Engineer: The target is a SnoaL-like domain-containing protein from Actinomycetes: MPENPAALFRRATDLLLAHDMAGFTALYADDAVMEFPFVPPGWPQRLEGREAVESYLDGYTDRFDIQRVLDLVVHETTDPQVIVAELAIGGRVLPSGEAYTARYVAVLTVADDRIRHYRDYWNPLPLVAGTTGGSWGPSSPGTPVEGGNA

The starting antibody Fv, numbered sequentially along its heavy (HC) and light (LC) chains, is: VH: QVQLVQSGAEVKKPGASVKVSCKASGYIDDNTAISWVRQAPGQGIEWMGWIVLGNGKANYAQKVQGRVTMTTDRSTSTAYMDLRSLRSDDTAVYYCARMYAYEFFGTLKRIPSAVWGQGTTVTVSS VL: DVVMTQSPLSLPVTLGQPASISCRSSQSLVRSKGRTDLNWFQQRPGQSPRRLIYKASRRLSGVPDRFSGSGSGTDFTLKISRVEAEDVGFYYCMQSTYRRDTFGGGTKVEIK

The two are predicted to dock like this:
């Protein structure tokens, strides 16, 4: 039976937490598209193909150790292939070990048990906060946290 | 879909220069980069350099450093490779290929693609 | 610059039989977490190069499953499980791990 998009997304988050990036990347179709509508200038706006998605994720996981899911809400839409997910994650910035959280809204299209389109509305505000002279510099995402956000 | 269309074949004398164009169509943004390679007759493939369309940043292979200039025209989505002081061993087919290039936490990331131009034959003969 | 050395330089094969091409790099191509940016290209006679394999073992879209890549570190292999007539041509490995891309010298595959 085809896996519904919400179940596929939950499996994707489990693979991220297990640091199984090969398994996570395999959830994308060969010709999948990933978009980032809220990125600052100089950041990737659109990645075409699974190879490009893998390369982006390699860069992300080199800097961020994803340790837990703090919140996950999945909204089904009138299109059975499309979902909207609200996701919050927590972990640590590498190599410093500083705690971070990130909150995302993602719009996914799933067909043939593969992610065909992933629109990632990630929160750029930690980048803006980090540009004012902290240890982060202008390209650093994430906001230090005082403890677990839940 | 993205297509790369290159300029036509060139015949040049030693000491001259050649400028090959590579026009991109389809989805193009400021993080699109064009890589240039060449292939001499009966030889393998040699990388020459790359240029980012958005900011004009280029990186050149050591063997052609000082003789090559890569430029872009953003209004036409066209990249150019200008090779000067031509020698007979510059005779080759020159290819352009699309990739992405962007900075990610201070590190330049390159994401190659499968999109290649059709090639431009440059012949340098006395 | 990283030197990429291929063997054999010429590989005559019988149709339907396997083929294997080796590629060795002068420096390790291991990225963080064991990831390797090693590519394989096919160039059919009179055509532009076509990329077949990325990250040592991943096929690009539209590449037949008879092509497979393996290896890590400095030693890499491209295999064709059953050679078909359309597989005739040159094959190149290429590293994109370091800032300057470098290609192997190529392997000519031909039907004997």
């Amino acid at each position: 039976m085809p896996e519904n998009p919400a179940a596929l997304f939950r499996r994707a988050t489990d693979l991220l937490l297990a640091h199984d990036m090969a398994g996570f990347t395999a959830l994308y179709a060969d010709d999948a598209v990933m978009e980032f509508p809220f990125v600052p200038p100089g950041w990737p706006q659109r990645l075409e193909g699974r190879e490009a998605v893998e390369s982006y994720l390699d860069g992300y996981t080199d800097r961020f150790d994803i340790q837990r899911v703090l919140d996950l809400v999945v909204h089904e839409t009138t299109d059975p292939q499309v979902i909207v997910a609200e996701l919050a994650i927590g972990g640590r910035v590498l190599p410093s070990g500083e705690a971070y959280t990130a909150r995302y809204v993602a719009v996914l299209t799933v067909a043939d048990d593969r992610i065909r389109h992933y629109r990632d509305y990630w929160n750029p505000l930690p980048l803006v906060a980090g540009t004012t002279g902290g240890s982060w510099g202008p390209s650093s995402p994430g906001t230090p946290v005082e403890g677990g956000n839940a | 879909q993205v297509q790369l269309v290159q300029s036509g074949a060139e015949v040049k004398k030693p000491g001259a220069s050649v400028k090959v164009s590579c026009k991109a169509s389809g989805y193009i943004d400021d993080n699109t980069a064009i890589s240039w390679v060449r292939q001499a007759p009966g030889q393998g493939i040699e990388w020459m350099g790359w240029i980012v369309l958005g900011n004009g940043k280029a990186n050149y292979a050591q063997k052609v450093q000082g003789r090559v200039t890569m430029t872009t025209d953003r209004s036409t989505s066209t990249a150019y490779m200008d090779l000067r002081s031509l020698r007979s061993d510059d005779t080759a087919v020159y290819y352009c290929a699309r990739m992405y290039a962007y900075e990610f936490f201070g590190t330049l990331k390159r994401i190659p693609s499968a999109v290649w131009g059709q090639g431009t034959t440059v012949t340098v003969s006395s | 610059d990283v030197v990429m050395t291929q063997s054999p330089l010429s590989l005559p094969v019988t149709l339907g039989q396997p083929a294997s091409i080796s590629c060795r790099s002068s420096q390790s191509l291991v990225r963080s977490k064991g990831r390797t940016d090693l590519n394989w290209f096919q160039q059919r006679p009179g055509q532009s190069p076509r990329r077949l394999i990325y990250k040592a073992s991943r096929r690009l879209s539209g590449v037949p499953d008879r092509f497979s890549g393996s290896g890590s570190g400095t030693d890499f292999t491209l295999k064709i499980s059953r050679v078909e007539a359309e597989d005739v041509g040159f094959y190149y490995c290429m590293q994109s791990t370091y800032r300057r891309d470098t290609f192997g010298g190529g392997t000519k595959v031909e039907i004997k």

Analyst: Every structure and outcome here is computed rather than measured.

Engineer: The first trial combines HC F105L with LC R35F and L60Y. What happens?

Analyst: HC Phe105 rests on target Arg63 and Phe64, LC Arg35 pairs with target Asp58 and Asp62, and LC Leu60 grazes target Glu51. The variant ranks lower. LC Phe35 still touches Asp58, but losing both salt bridges probably hurts.

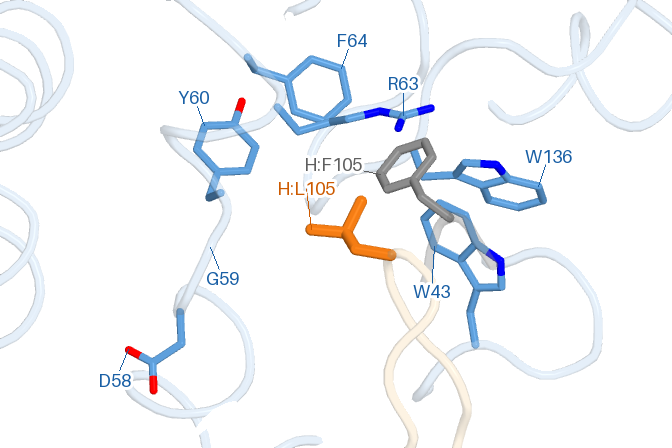
HC F105L near target Arg63 and Phe64, with the old side chain gray, the new orange and target residues blue. Only one of the repeated predictions is pictured each time, with dashes for its possible hydrogen bonds; the text goes by what most predictions agree on, which may be fewer bonds.

Engineer: What about HC Y27I with LC Y54L and R58F?

Analyst: HC Tyr27 lies against target Arg46, while LC Tyr54 hydrogen-bonds to target Glu54 and LC Arg58 salt-bridges it. This comes out far behind in the prediction, with no reliable placement. Stripping both polar partners from Glu54 may contribute.

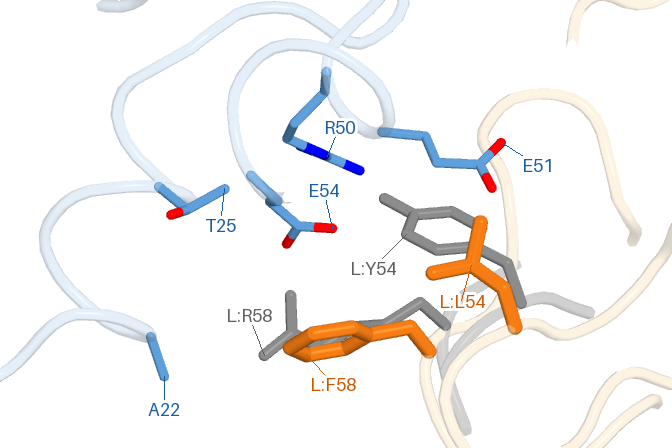
LC Y54L and R58F overlaid on the earlier pose, near target Glu51 and Glu54.

Engineer: And HC Y100Q, E103Y and F104L?

Analyst: HC Tyr100 skims target Arg46 and Glu48, HC Glu103 skims target Gly42, and HC Phe104 contacts target Trp43, Gly59 and Tyr60. The trio is superior by the score and becomes the reference. HC Gln100 hydrogen-bonds to the Glu48 backbone, and HC Leu104 reaches target Tyr56. Either could help, but neither is isolated.

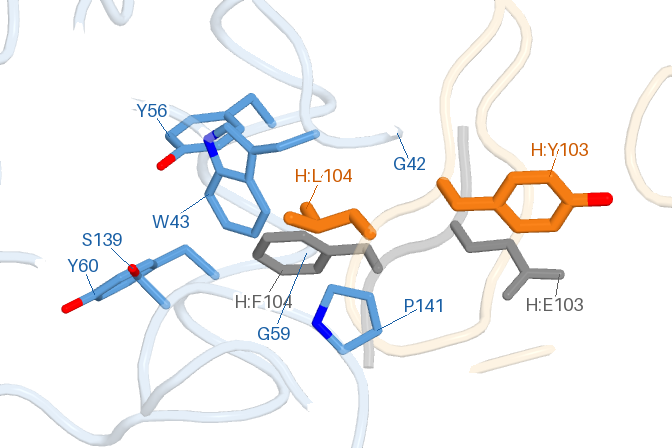
HC F104L and E103Y beside target Gly42, Trp43 and Tyr56.

Engineer: How do HC Y27D and F105K fare with LC S61L?

Analyst: The HC pair cover target Arg46 and the patch around Phe64, respectively; LC Ser61 meets target Asp30. The set is predicted to destabilize the complex. HC Asp27 loses contact, and HC Lys105 puts positive charge beside target Arg63, where repulsion is likely.

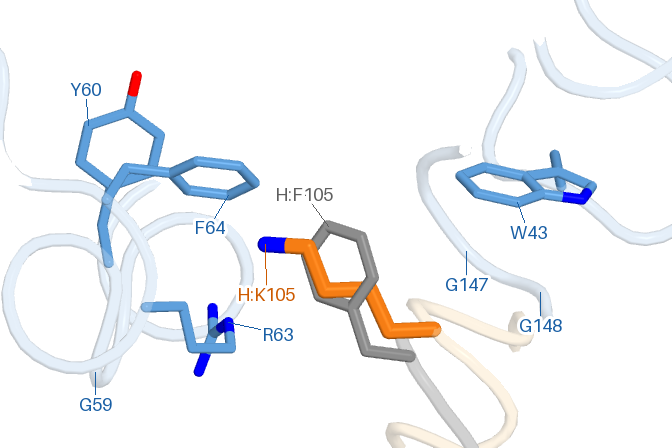
HC F105K near target Arg63 and Phe64.

Engineer: Suppose HC Y27T and K109S join LC R35H?

Analyst: HC Tyr27 and LC Arg35 hold their original contacts, while HC Lys109 brushes target Ser55 and Gly59. This ranks far lower, without a trustworthy pose. Histidine, short and mostly neutral, may replace arginine's salt bridges poorly.

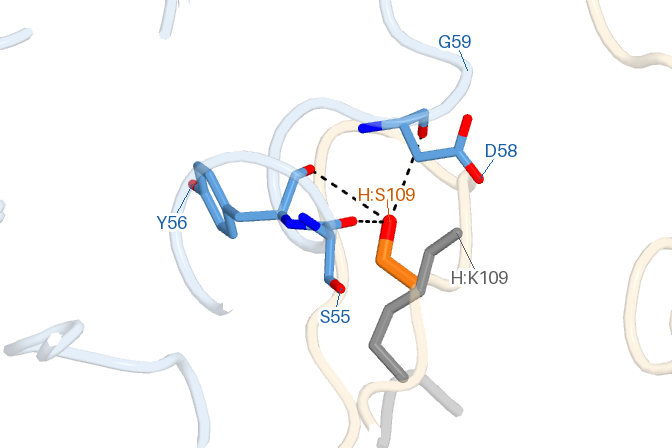
HC K109S near target Ser55 and Gly59.

Engineer: What do HC D29T and Y102W do?

Analyst: HC Asp29 barely reaches target Gln45 and Arg46; HC Tyr102 sits on target Pro44 and Leu47. The pair comes out ahead in the prediction and is carried forward. In a shifted pose, HC Thr29 nestles against Gln45 and Arg46, and HC Trp102 adds target Ala52, Ser55 and Tyr56. Its larger ring plausibly fills this largely nonpolar patch better.

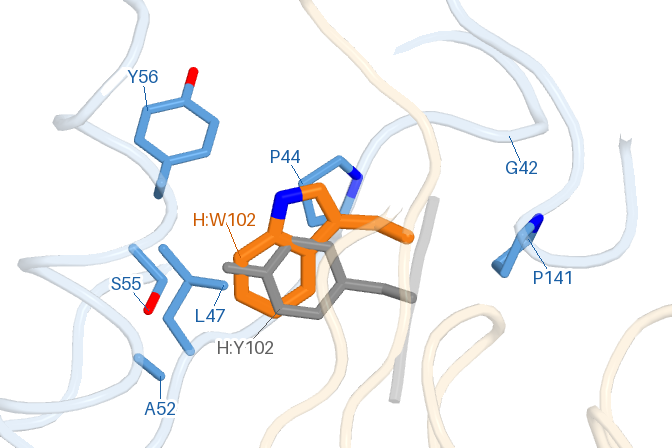
HC Y102W among target Pro44, Leu47, Ala52 and Tyr56.

Engineer: Then HC Q100Y, W102Y and Y103E, restoring three starting residues?

Analyst: These give up HC Gln100 on target Glu48, the broad HC Trp102 contact, and HC Tyr103 on target Val145. The result is markedly inferior by the score. HC Tyr100 retains the backbone bond, so that bond doesn't require glutamine. HC Tyr102 covers only target Pro44 and Leu47, a likelier source of the loss.

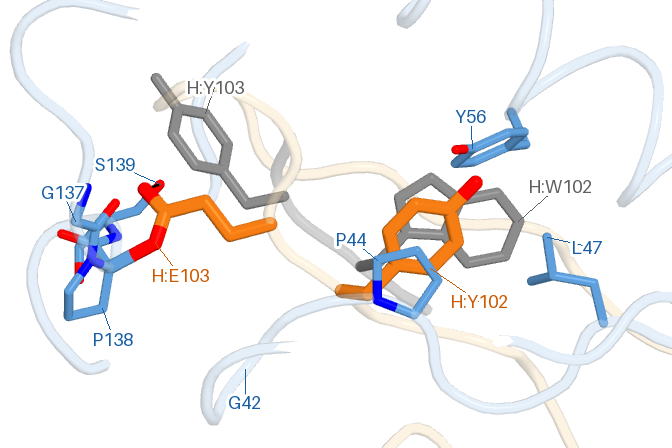
HC W102Y and Y103E near target Gly42, Pro44 and Leu47.

Engineer: How about HC G54Y, A58T and I111V?

Analyst: Only HC Ile111 has steady contacts beforehand, with target Glu51 and Ala52. The variant ranks higher and is the new reference. HC Val111 keeps both, HC Thr58 makes none, and HC Tyr54 lands on target Pro41 and Gly42. The pose shifts, adding backbone hydrogen bonds to that loop. Ring-on-proline packing may help, though the substitutions aren't separated.

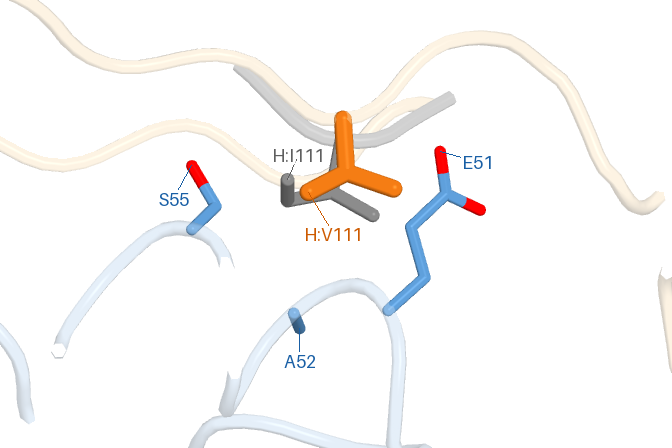
HC I111V beside target Glu51 and Ala52.

Engineer: What follows from HC D30Y, N31E and L104W?

Analyst: HC Asp30 and Asn31 hydrogen-bond along the target backbone between Gly42 and Arg46, and HC Leu104 touches target Tyr56. The ranking is about level, so the reference stays. HC Glu31 preserves two backbone bonds, HC Tyr30 spreads over target Val39 to Pro41, and HC Trp104 reaches target Tyr60, Arg63 and Phe64. Packing lost elsewhere on Arg46 and Gly42 may offset this.

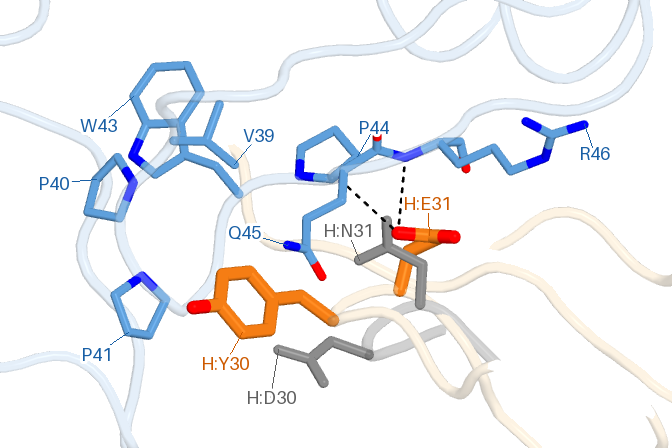
HC N31E and D30Y along target Val39 to Arg46.

Engineer: And HC N31F with LC R35K and Y54I?

Analyst: HC Asn31 bonds to the backbone of target Trp43, Gln45 and Arg46, LC Arg35 pairs with target Asp58, and LC Tyr54 bonds to target Glu54. The combination falls far behind in the prediction and has no dependable pose. Phenylalanine and isoleucine side chains cannot hydrogen-bond, which may explain it.

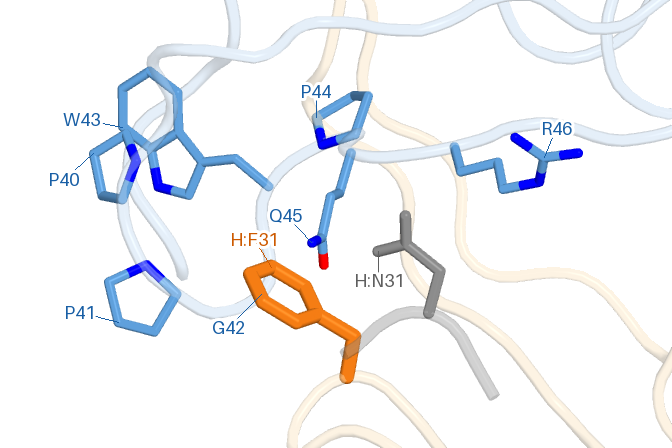
HC N31F overlaid on the earlier pose, near target Trp43, Gln45 and Arg46.

Engineer: What of HC Y103W, K109L and R110F?

Analyst: HC Tyr103 lies on target Gly42, sharing a backbone hydrogen bond; the other two lack steady contacts. This ranks much lower, with placement uncertain. The contacts don't explain why, though two positive charges disappear opposite an acidic surface.

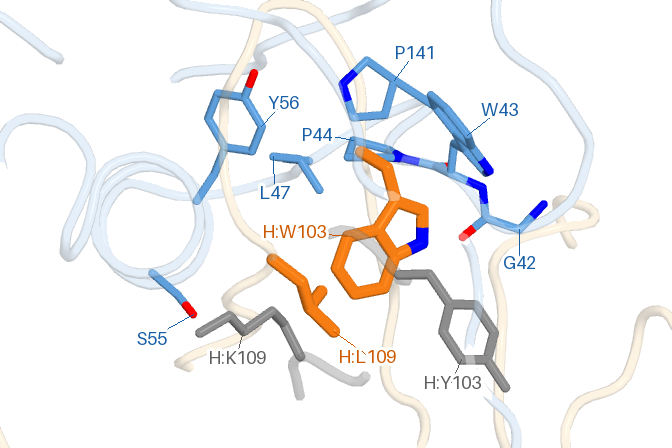
HC Y103W and K109L overlaid on the earlier pose, near target Gly42 and Ser55.

Engineer: Does HC P112L with LC Y98H matter?

Analyst: HC Pro112 only grazes target Glu51, and LC Tyr98 has no lasting contact. The pair is inferior by the score. Neither replacement adds contact, but the pose moves and bonds to target Gly42 and Trp43 vanish, suggesting an indirect effect on loop shape.

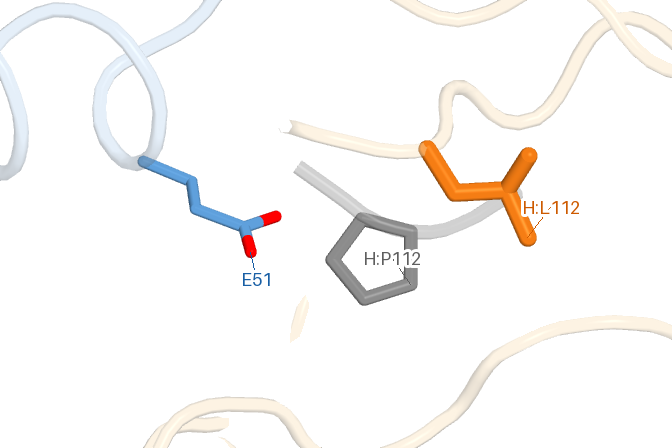
HC P112L beside target Glu51.

Engineer: Next, HC Q100R and L108N with LC K33N?

Analyst: HC Gln100 holds target Glu48, HC Leu108 has no steady partner, and LC Lys33 salt-bridges target Asp62. These are predicted to destabilize the complex greatly. HC Arg100 bonds instead to the target backbone at Arg46, and HC Asn108 at Val145. That apparently cannot repay the lost Glu48 and Asp62 contacts.

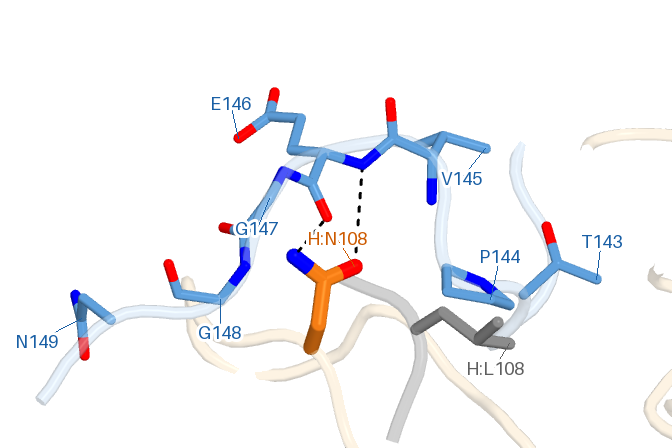
HC L108N near target Val145.

Engineer: What happens with HC N31G and Y54E plus LC L60F?

Analyst: HC Asn31 and Tyr54 grip the target from Pro41 to Arg46; LC Leu60 skims target Glu51. The variant ranks far lower. HC Gly31 and LC Phe60 make no steady contact, HC Glu54 hardly reaches target Gly42, and neighboring backbone bonds disappear. Releasing that loop is the probable cost.

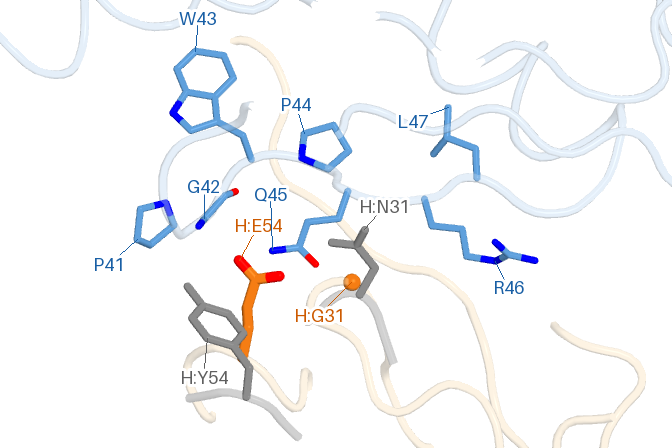
HC N31G and Y54E along target Pro41 to Arg46.

Engineer: And LC A56I with R58K?

Analyst: LC Ala56 has no stable contact, and LC Arg58 pairs with target Glu54. The prediction is essentially unchanged, so the reference stands. LC Ile56 stays clear and LC Lys58 keeps the salt bridge, suggesting either positive residue serves.

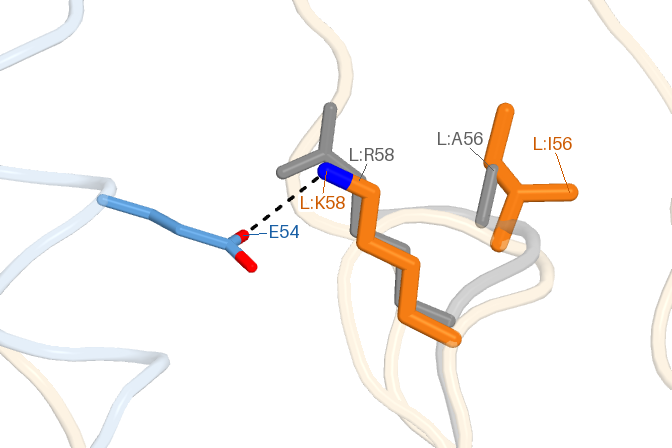
LC R58K and A56I near target Glu54.

Engineer: Which design is best overall?

Analyst: The one carrying HC D29T, G54Y, A58T, Y100Q, Y102W, E103Y, F104L and I111V, with LC unchanged. It ranks far above the start, with a confidently predicted interface: VH: QVQLVQSGAEVKKPGASVKVSCKASGYITDNTAISWVRQAPGQGIEWMGWIVLYNGKTNYAQKVQGRVTMTTDRSTSTAYMDLRSLRSDDTAVYYCARMQAWYLFGTLKRVPSAVWGQGTTVTVSS VL: DVVMTQSPLSLPVTLGQPASISCRSSQSLVRSKGRTDLNWFQQRPGQSPRRLIYKASRRLSGVPDRFSGSGSGTDFTLKISRVEAEDVGFYYCMQSTYRRDTFGGGTKVEIK

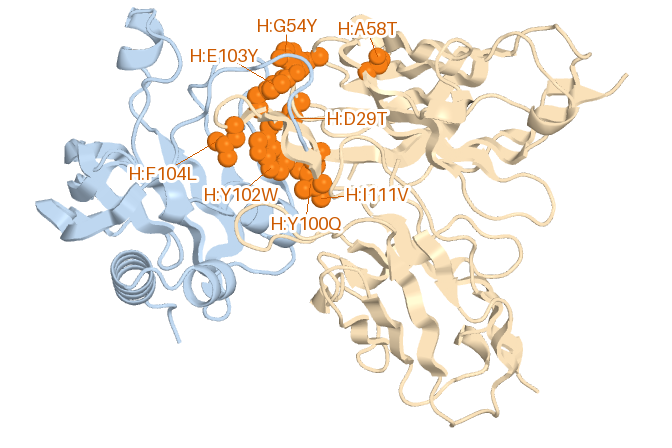
The final complex, with target pale blue, binder pale orange and side chains differing from the start as orange spheres.

Engineer: What does this target want from a binder?

Analyst: The predictions favor a polar side chain at HC 31 bonding to the target backbone around Gln45, with aromatics nearby: HC Tyr54 on target Pro41, HC Tyr27 on target Arg46, HC Trp102 across target Pro44, Leu47 and Tyr56, and HC Phe105 on target Arg63 and Phe64. HC Arg98 and Gln100 hold target Glu48.

They also favor positive residues at LC 33, 35, 51 and 58, facing target Asp62, Asp58, Glu51 and Glu54, respectively, with LC Tyr54 also bonding to Glu54. They disfavor removing those charges, putting lysine beside target Arg63, or losing hydrogen bonds at HC 31. Because substitutions come in groups, each position's role remains an inference.